# Substitutions in a nanobody against a phage integrase domain

The target was a phage integrase N-terminal SAM-like domain-containing protein from Bacillaceae.

Target sequence: MKRTRFLTKDEQQKLNSVDKKVHYVTDWTSAMEMFLKDCEIRGLRESTSFYYVKETRMIFRYWEEQELDISPDQLTSVHITDLILYMKNKKELSPSSINIRLRAFKTVLKWLYDNKKVPINAGDGVKRRNCSMRMR

Starting nanobody: QVQLVETGGGLVQPGGSLKLSCAASGSIFLSYDNGWYRQAPGKQRELVATMNFDGGTKSEDSVKGRFTISRDNAKNTVYLQMNSLKPEDTAVYYCNASLIPFLDRDYWGQGTQVTVSS

Predicted complex (target, then binder):
């Protein structure tokens, strides 16, 4: 296929349409690489990158233990609710531990959504589990 | 995308030393687990040494005390220092990098030949 140096209006419009047909990211390695590259570009510290890698690896481990294959583009709020229940009931994590891990993951999910890498923000509307709710 | 390029292989006499290098693209390399593998003719690729993203290292029993994995974060480069080389160490050596190792997504270099012979 030969590339022409100059494009017609119709050719340019077709390329813009293809560019607007965003292909969502379908694997977590690619999704995390994109997120971590943005962290670097914005000048975030190395410890911040380690934090996100550490916390998200745990979530991916939980899905592996459950034999779940959930891609970034198919992730929904139901999956996040199920993840919270798994951490609470099967891993018996404290509310503060759950909140730390969820906070890290929700930051990644929001970034992916805001940058059009996934079709929905699965973490949107899923409330934190904090200690004040237990003290009631 | 991560690209890995191994260098430093060659021909060396038994008892000699070599230092392999694996240069990686992109500064996010610091967040990856790294490993060195080797494949001798007619054999399966086998693990030689690993380094976790947090800096922890491990060498396999067959090379323990002789091979050391290290990393220069400023150069985005992982090294394999190989001492007291034996003919049985003859192989193509590959570096790899993995952000989430249990999800089967690894990056591999093209390999560098190490030959230990009299």
């Amino acid at each position: 296929m030969k590339r022409t140096r100059f494009l017609t209006k119709d050719e340019q419009q077709k390329l813009n349409s293809v560019d607007k047909k965003v292909h969502y990211v379908t694997d977590w390695t690619s999704a995390m690489e994109m997120f971590l590259k943005d962290c670097e570009i914005r000048g975030l510290r190395e410890s911040t990158s380690f934090y996100y890698v550490k916390e998200t690896r745990m979530i991916f481990r939980y899905w592996e233990e459950q034999e779940l294959d959930i891609s970034p583009d198919q992730l929904t709020s139901v999956h996040i609710t199920d993840l919270i229940l798994y951490m609470k009931n099967k891993k018996e994590l404290s509310p503060s531990s759950i909140n730390i891990r969820l906070r890290a993951f929700k930051t990644v999910l929001k970034w992916l959504y805001d940058n059009k890498k996934v079709p929905i923000n699965a973490g949107d509307g899923v409330k934190r589990r904090n200690c004040s709710m237990r003290m009631r | 995308q991560v690209q890995l390029v191994e260098t430093g292989g060659g021909l060396v006499q038994p008892g000699g030393s070599l230092k392999l290098s694996c240069a990686a693209s992109g500064s996010i390399f610091l967040s990856y687990d790294n490993g060195w593998y080797r494949q001798a003719p007619g054999k399966q690729r086998e693990l030689v040494a690993t380094m976790n993203f947090d800096g922890g290292t491990k060498s396999e029993d067959s090379v323990k005390g002789r091979f050391t994995i290290s990393r220069d974060n400023a150069k985005n480069t992982v090294y394999l220092q190989m001492n007291s080389l034996k003919p049985e160490d003859t192989a193509v050596y590959y570096c790899n990098a993995s952000l989430i190792p249990f999800l089967d997504r690894d990056y591999w270099g093209q390999g560098t030949q190490v030959t230990v012979s009299s």

The site was a largely helical surface where hydrophobic target residues (W28, M32, L36, F50, V53, F60) lay among charged ones (D27, E33, E40, K54, R57, E64). Numbering is sequential along each chain, not an antibody scheme.

All structures, and every judgment of stronger or weaker binding, came from computation rather than experiment. Each trial altered the nanobody and was compared with the reference, the best design so far, which was replaced only when beaten.

## Trial 1: S98N, I100S, F102V

In CDR3, S98 grazed target R57, I100 lay against target W28 and F60, and F102 spanned target R57, F60, R61 and E64. The predicted effect was strongly negative. No reliable complex emerged, perhaps because serine and valine offered too little hydrophobic surface around target F60.

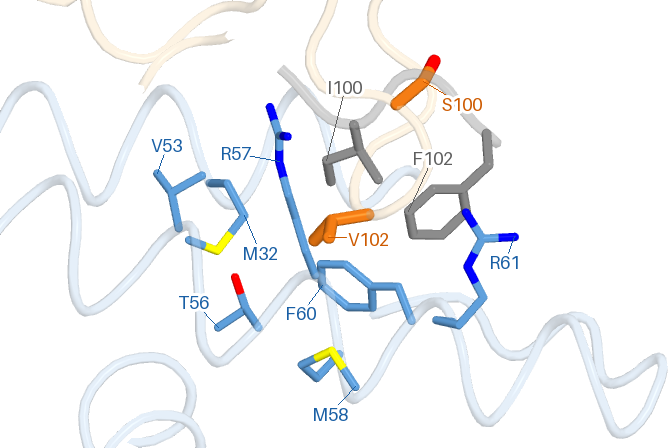
F102V and I100S on the reference pose near target R57, F60 and R61, with old side chains gray, new ones orange and target residues blue. Only one of the repeated predictions is pictured each time, with dashes for its possible hydrogen bonds; the discussion ignores those that don't recur across predictions.

## Trial 2: I28G, L30I, Y107A

In CDR1, I28 touched target E33 and L36, and L30 met target E46; Y107 in CDR3 hydrogen-bonded to target E33. The variant was predicted to bind far worse and could not be placed with confidence. Glycine probably left a gap, and alanine lacks the hydrogen-bonding hydroxyl.

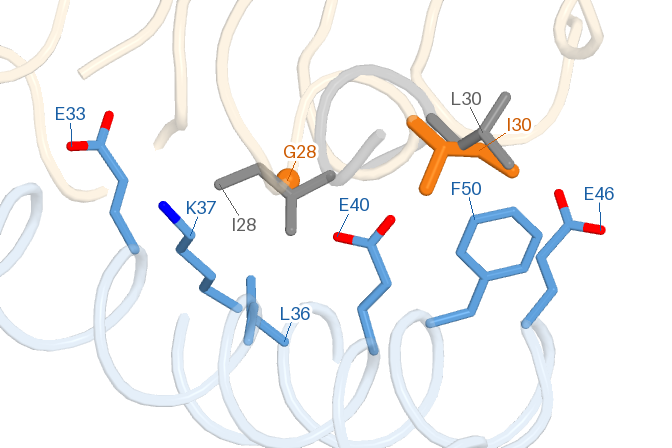
I28G and L30I on the reference pose near target E33, L36 and E46.

## Trial 3: D33S, F53M, R105Y

D33 and R105 formed salt bridges with target R57 and D27, respectively, while F53 in CDR2 covered target F50, V53 and R57. The substitutions were predicted to impair binding severely. The pose was uncertain, plausibly because the complementary charges were gone.

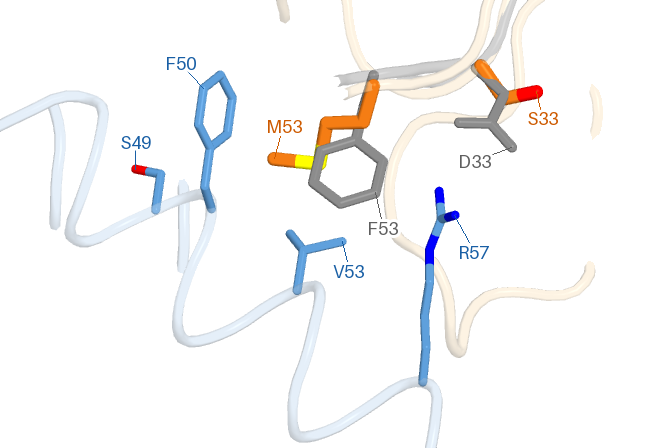
F53M and D33S on the reference pose near target F50, V53 and R57.

## Trial 4: I28L, F102P, L103R

I28 rested on target E33 and L36, while F102 and L103 both met target F60. The combination was predicted to be deleterious. L28 kept target L36 and R103 paired with target E64, but P102 only brushed that glutamate. Losing the aromatic ring may have outweighed the new salt bridge.

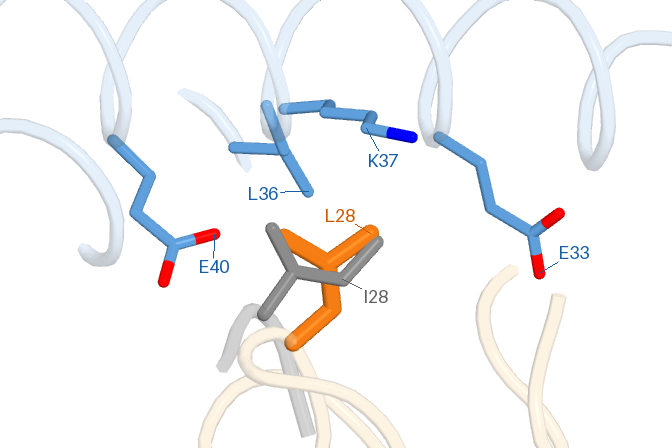
I28L near target E33 and L36.

## Trial 5: I28T, L99Y, Y107R

L99 nestled among target M32, E33, L36 and V53, its backbone hydrogen-bonded to target R57; I28 and Y107 also met target E33. Predicted binding fell sharply, leaving no dependable pose. Tyrosine may have been too bulky for the leucine's space.

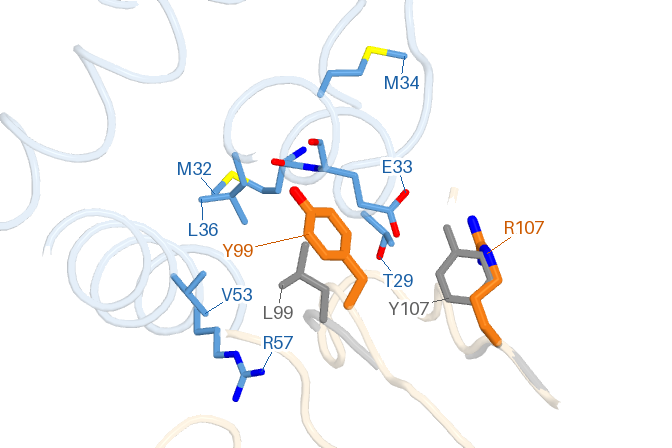
L99Y and Y107R on the reference pose near target M32, E33 and L36.

## Trial 6: I28K, D33R, L99W

I28 and L99 shared target L36, and D33 paired with target R57. These substitutions were predicted to be highly deleterious. The binding mode was unresolved, but R33 would face a like charge, and tryptophan could crowd position 99.

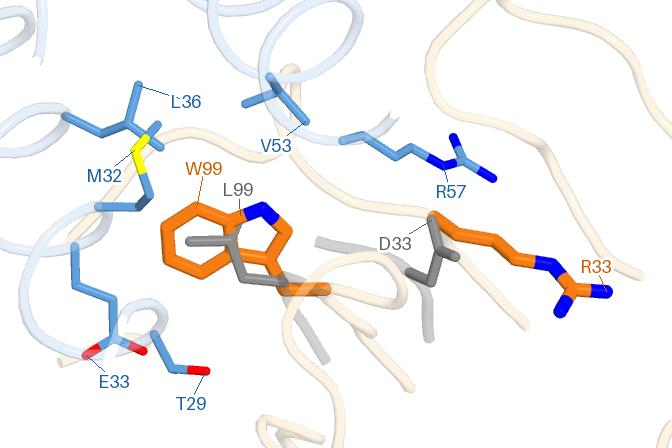
L99W and D33R near target M32, V53 and R57.

## Trial 7: Y32F, F53Y, R105K

Y32 hydrogen-bonded to target E33, F53 lay on target F50, V53 and R57, and R105 paired with target D27. Although conservative, the changes were predicted to impair binding greatly. No trustworthy pose resulted; loss of the Y32 hydroxyl was one possible cause.

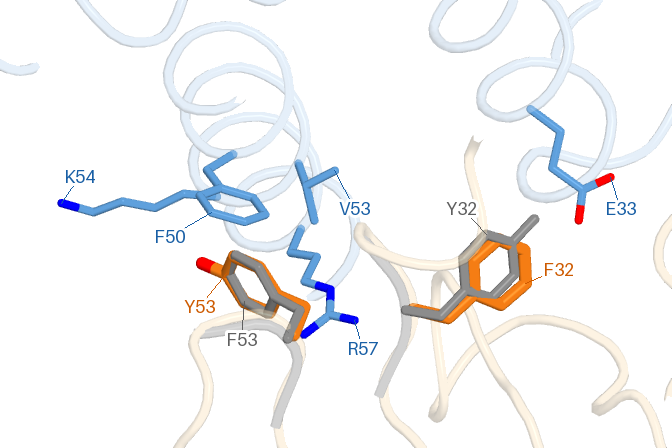
F53Y and Y32F near target E33, F50 and V53.

## Trial 8: I28Q, L30P, F102Y

I28 contacted target E33 and L36, L30 target E46, and F102 the helix around target F60. The predicted effect was strongly negative, with the placement left uncertain. Proline might have distorted CDR1, while the other substitutions added polarity to hydrophobic contacts.

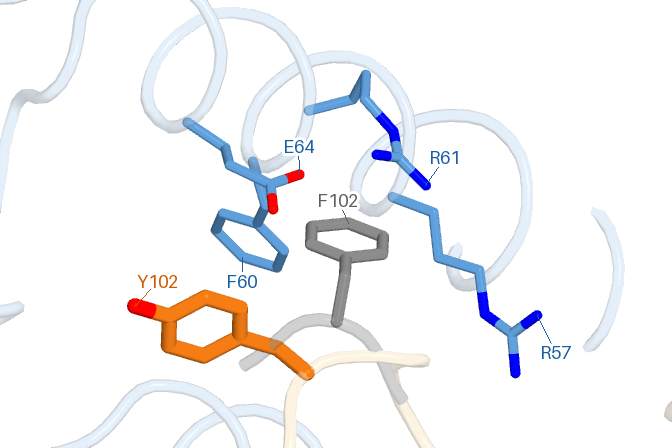
F102Y on the reference pose near target R57, F60, R61 and E64.

## Trial 9: Y32S, L99F, R105K

Y32 bonded to target E33, L99 sat by target M32 and L36, and R105 engaged target D27 and T29. Much weaker binding was predicted, without a credible complex. Serine was probably too short to reach the glutamate, and a ring at 99 may have fitted poorly.

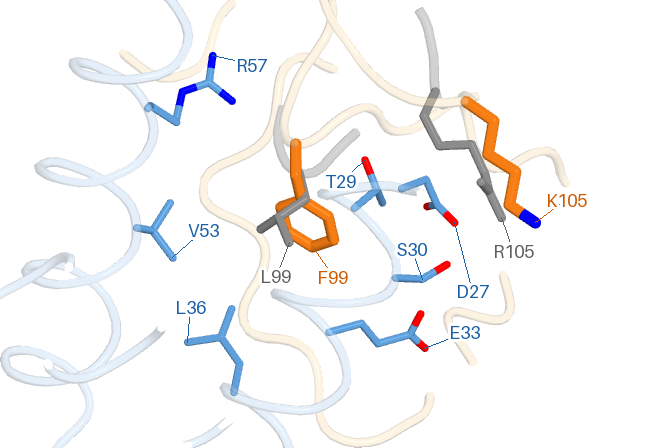
L99F and R105K near target D27, T29 and L36.

## Trial 10: S27T, S31Y, F53L

S27 hydrogen-bonded to target E40, S31 skimmed target L36, S49, V53 and R57, and F53 covered target F50, V53 and R57. The variant was predicted to bind far better and became the reference.

T27 preserved the hydrogen bond. Y31 settled against target L36, S49, F50 and V53, while L53 met target F50, K54 and R57. Nearby, binder L30 gained target F50, and binder D54 formed a salt bridge with target K54. Tyrosine plausibly filled space that serine had left empty, although no substitution was tested alone.

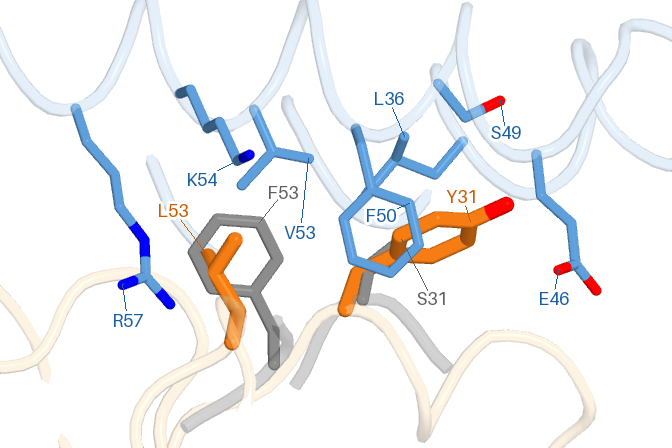
S31Y and F53L near target S49, F50, V53 and K54.

## Trial 11: L30R, S98P, F102K

L30 now touched target E46 and F50, S98 grazed target R57, and F102 spanned target R57 through E64. The set was predicted to be strongly deleterious. R30 made salt bridges with target E40 and E46 but left F50, K102 retained only target E64, and P98 remained marginal. Binder Y107 also lost its bond to target E33. New charges apparently could not replace the lost packing.

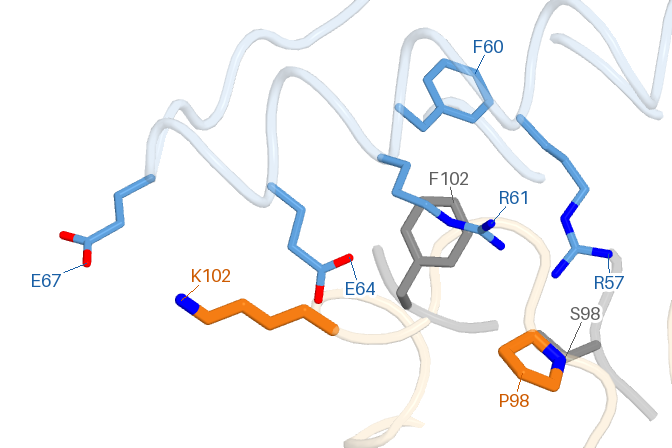
F102K and S98P near target R57, F60 and E64.

## Trial 12: Y31F, P101T, D104S

Y31 covered target L36, S49, F50 and V53, P101 leaned on target R57, and D104 had no persistent partner. A large loss of binding was predicted. S104 reached target T29, but F31 lost target V53, T101 loosened from target R57, and binder F102 left target F60. Proline may have helped hold CDR3 in shape.

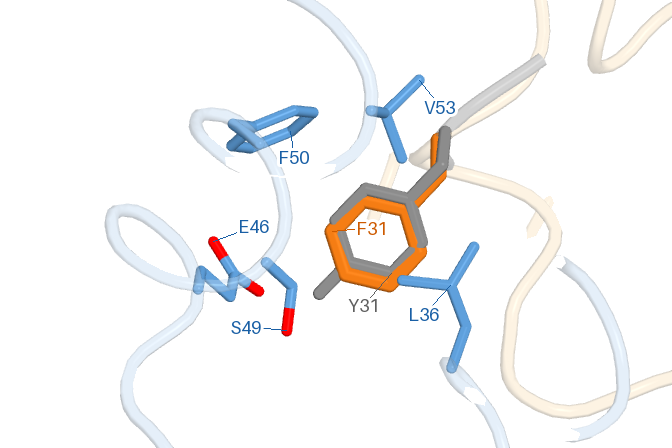
Y31F near target L36, S49, F50 and V53.

## Trial 13: L30F, L53A, L99F

L30 met target E46 and F50, L53 target F50, K54 and R57, and L99 target M32, E33 and L36. The variant was predicted to bind much worse. F30 kept only target F50, which A53 scarcely reached. F99 touched target T29, M32, L36 and V53, while binder I28 lost target E33 and L36, suggesting that the larger rings displaced CDR1.

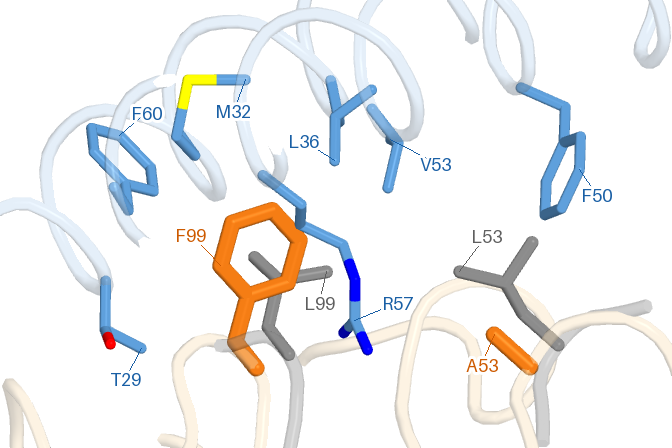
L99F and L53A near target M32, L36 and F50.

## Trial 14: Y32K, I100L, P101S

Y32 bonded to target E33, I100 lay on target W28 and F60, and P101 met target R57. The predicted effect was strongly negative, and no pose could be trusted. Lysine's charge suited the glutamate in principle, but losing the tyrosine ring or the rigid proline may have mattered more.

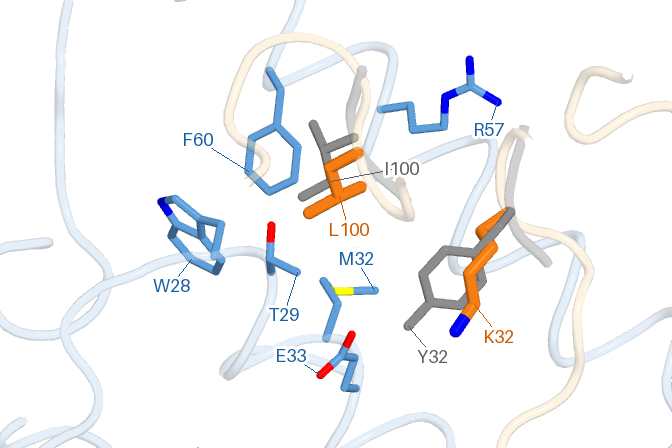
I100L and Y32K near target W28, E33 and F60.

## Trial 15: T27S, I28L, L103R

T27 bonded to target E40, I28 touched target E33, L36 and K37, and L103 now lacked a stable partner. These substitutions were predicted to improve binding and were carried forward.

S27 hydrogen-bonded to target K37 and E40, L28 held target E33 and L36, and R103 formed a salt bridge with target D69. Binder D104 gained target W28, though Y31 lost target L36. The added polar contacts may explain the gain. I28L and L103R had also appeared in trial 4, pointing to F102P as the liability there, although the backgrounds differed.

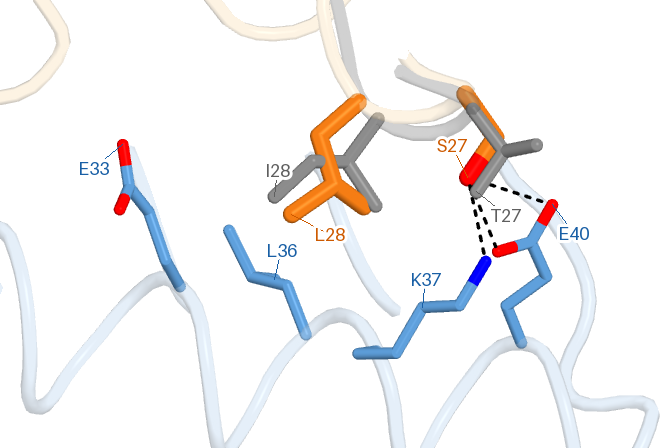
I28L and T27S near target L36, K37 and E40.

## Trial 16: Y31E, D104K, Y107N

Y31 covered target S49, F50 and V53, and Y107 bonded to target E33. D104 hydrogen-bonded to the backbone of target W28 and T29, close to the like charge of target D27. The changes were predicted to impair binding severely, and the pose became unreliable. Any relief of repulsion was probably outweighed by placing glutamate on a hydrophobic patch and shortening residue 107.

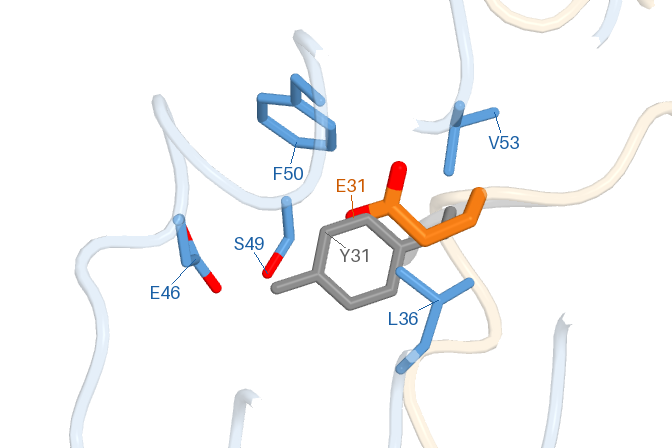
Y31E near target S49, F50 and V53.

## Trial 17: N34V, I100L, D104Y

N34 made no lasting contact, I100 touched target W28 and F60, and D104 sat against target D27 and W28. The combination was predicted to be beneficial and became the reference.

L100 extended to target T29 and M32, and Y104 lay against target W28 and F60, removing the like-charge pairing. Binder P101 shifted from target R57 to F60 and R61, while F102 left target R61 and gained a backbone hydrogen bond to target E64. Fuller hydrophobic coverage was the likely benefit; contacts revealed no role for V34. The result suggested that I100L was not the main problem in trial 14.

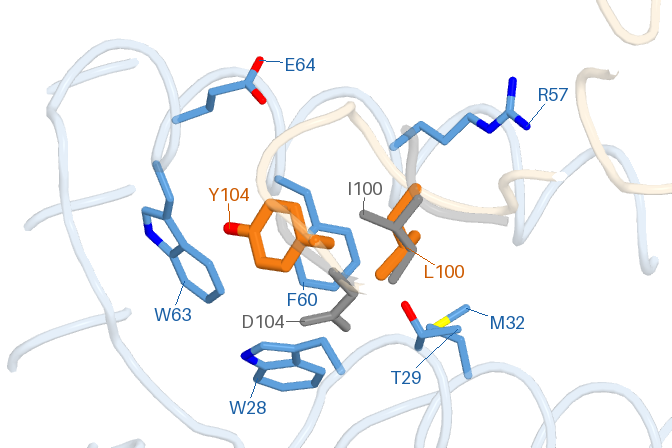
D104Y and I100L near target W28, M32 and F60.

## The resulting design

The best design came from trial 17 and carried I28L, S31Y, N34V, F53L, I100L, L103R and D104Y. It was predicted to bind far better than the start, with a confidently modelled interface.

Final sequence: QVQLVETGGGLVQPGGSLKLSCAASGSLFLYYDVGWYRQAPGKQRELVATMNLDGGTKSEDSVKGRFTISRDNAKNTVYLQMNSLKPEDTAVYYCNASLLPFRYRDYWGQGTQVTVSS

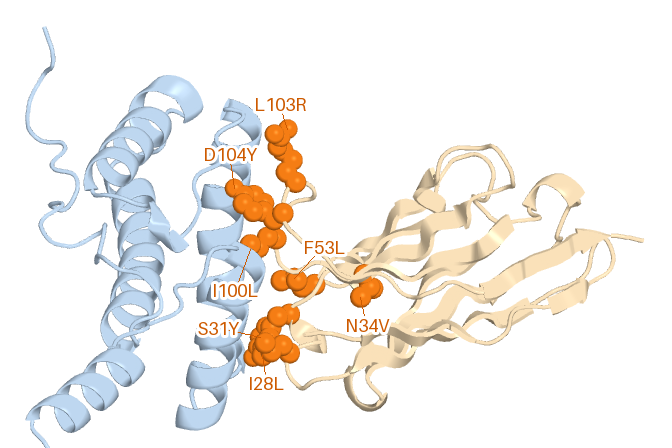
The final complex, with target pale blue, binder pale orange and side chains differing from the start as orange spheres.

## What this target wants

The predictions favored broad coverage of the target's hydrophobic patches. Binder L100, P101 and Y104 covered the region around target W28 and F60, while L30, Y31 and L53 surrounded target F50. Between them, leucines at 28 and 99 met target L36.

The favored polar partners were binder S27 for target E40, Y32 and Y107 for target E33, D33 for target R57, D54 for target K54, and R105 for target D27. F102 and R103 ultimately met target E64 through packing and backbone hydrogen bonds.

The predictions disfavored aromatic residues at 99, charges at 30 or 31, very small side chains at 28, 53 or 100, and replacing Y32, D33, P101, F102, R105 or Y107. Because substitutions always came in groups, these preferences remain inferences rather than isolated effects.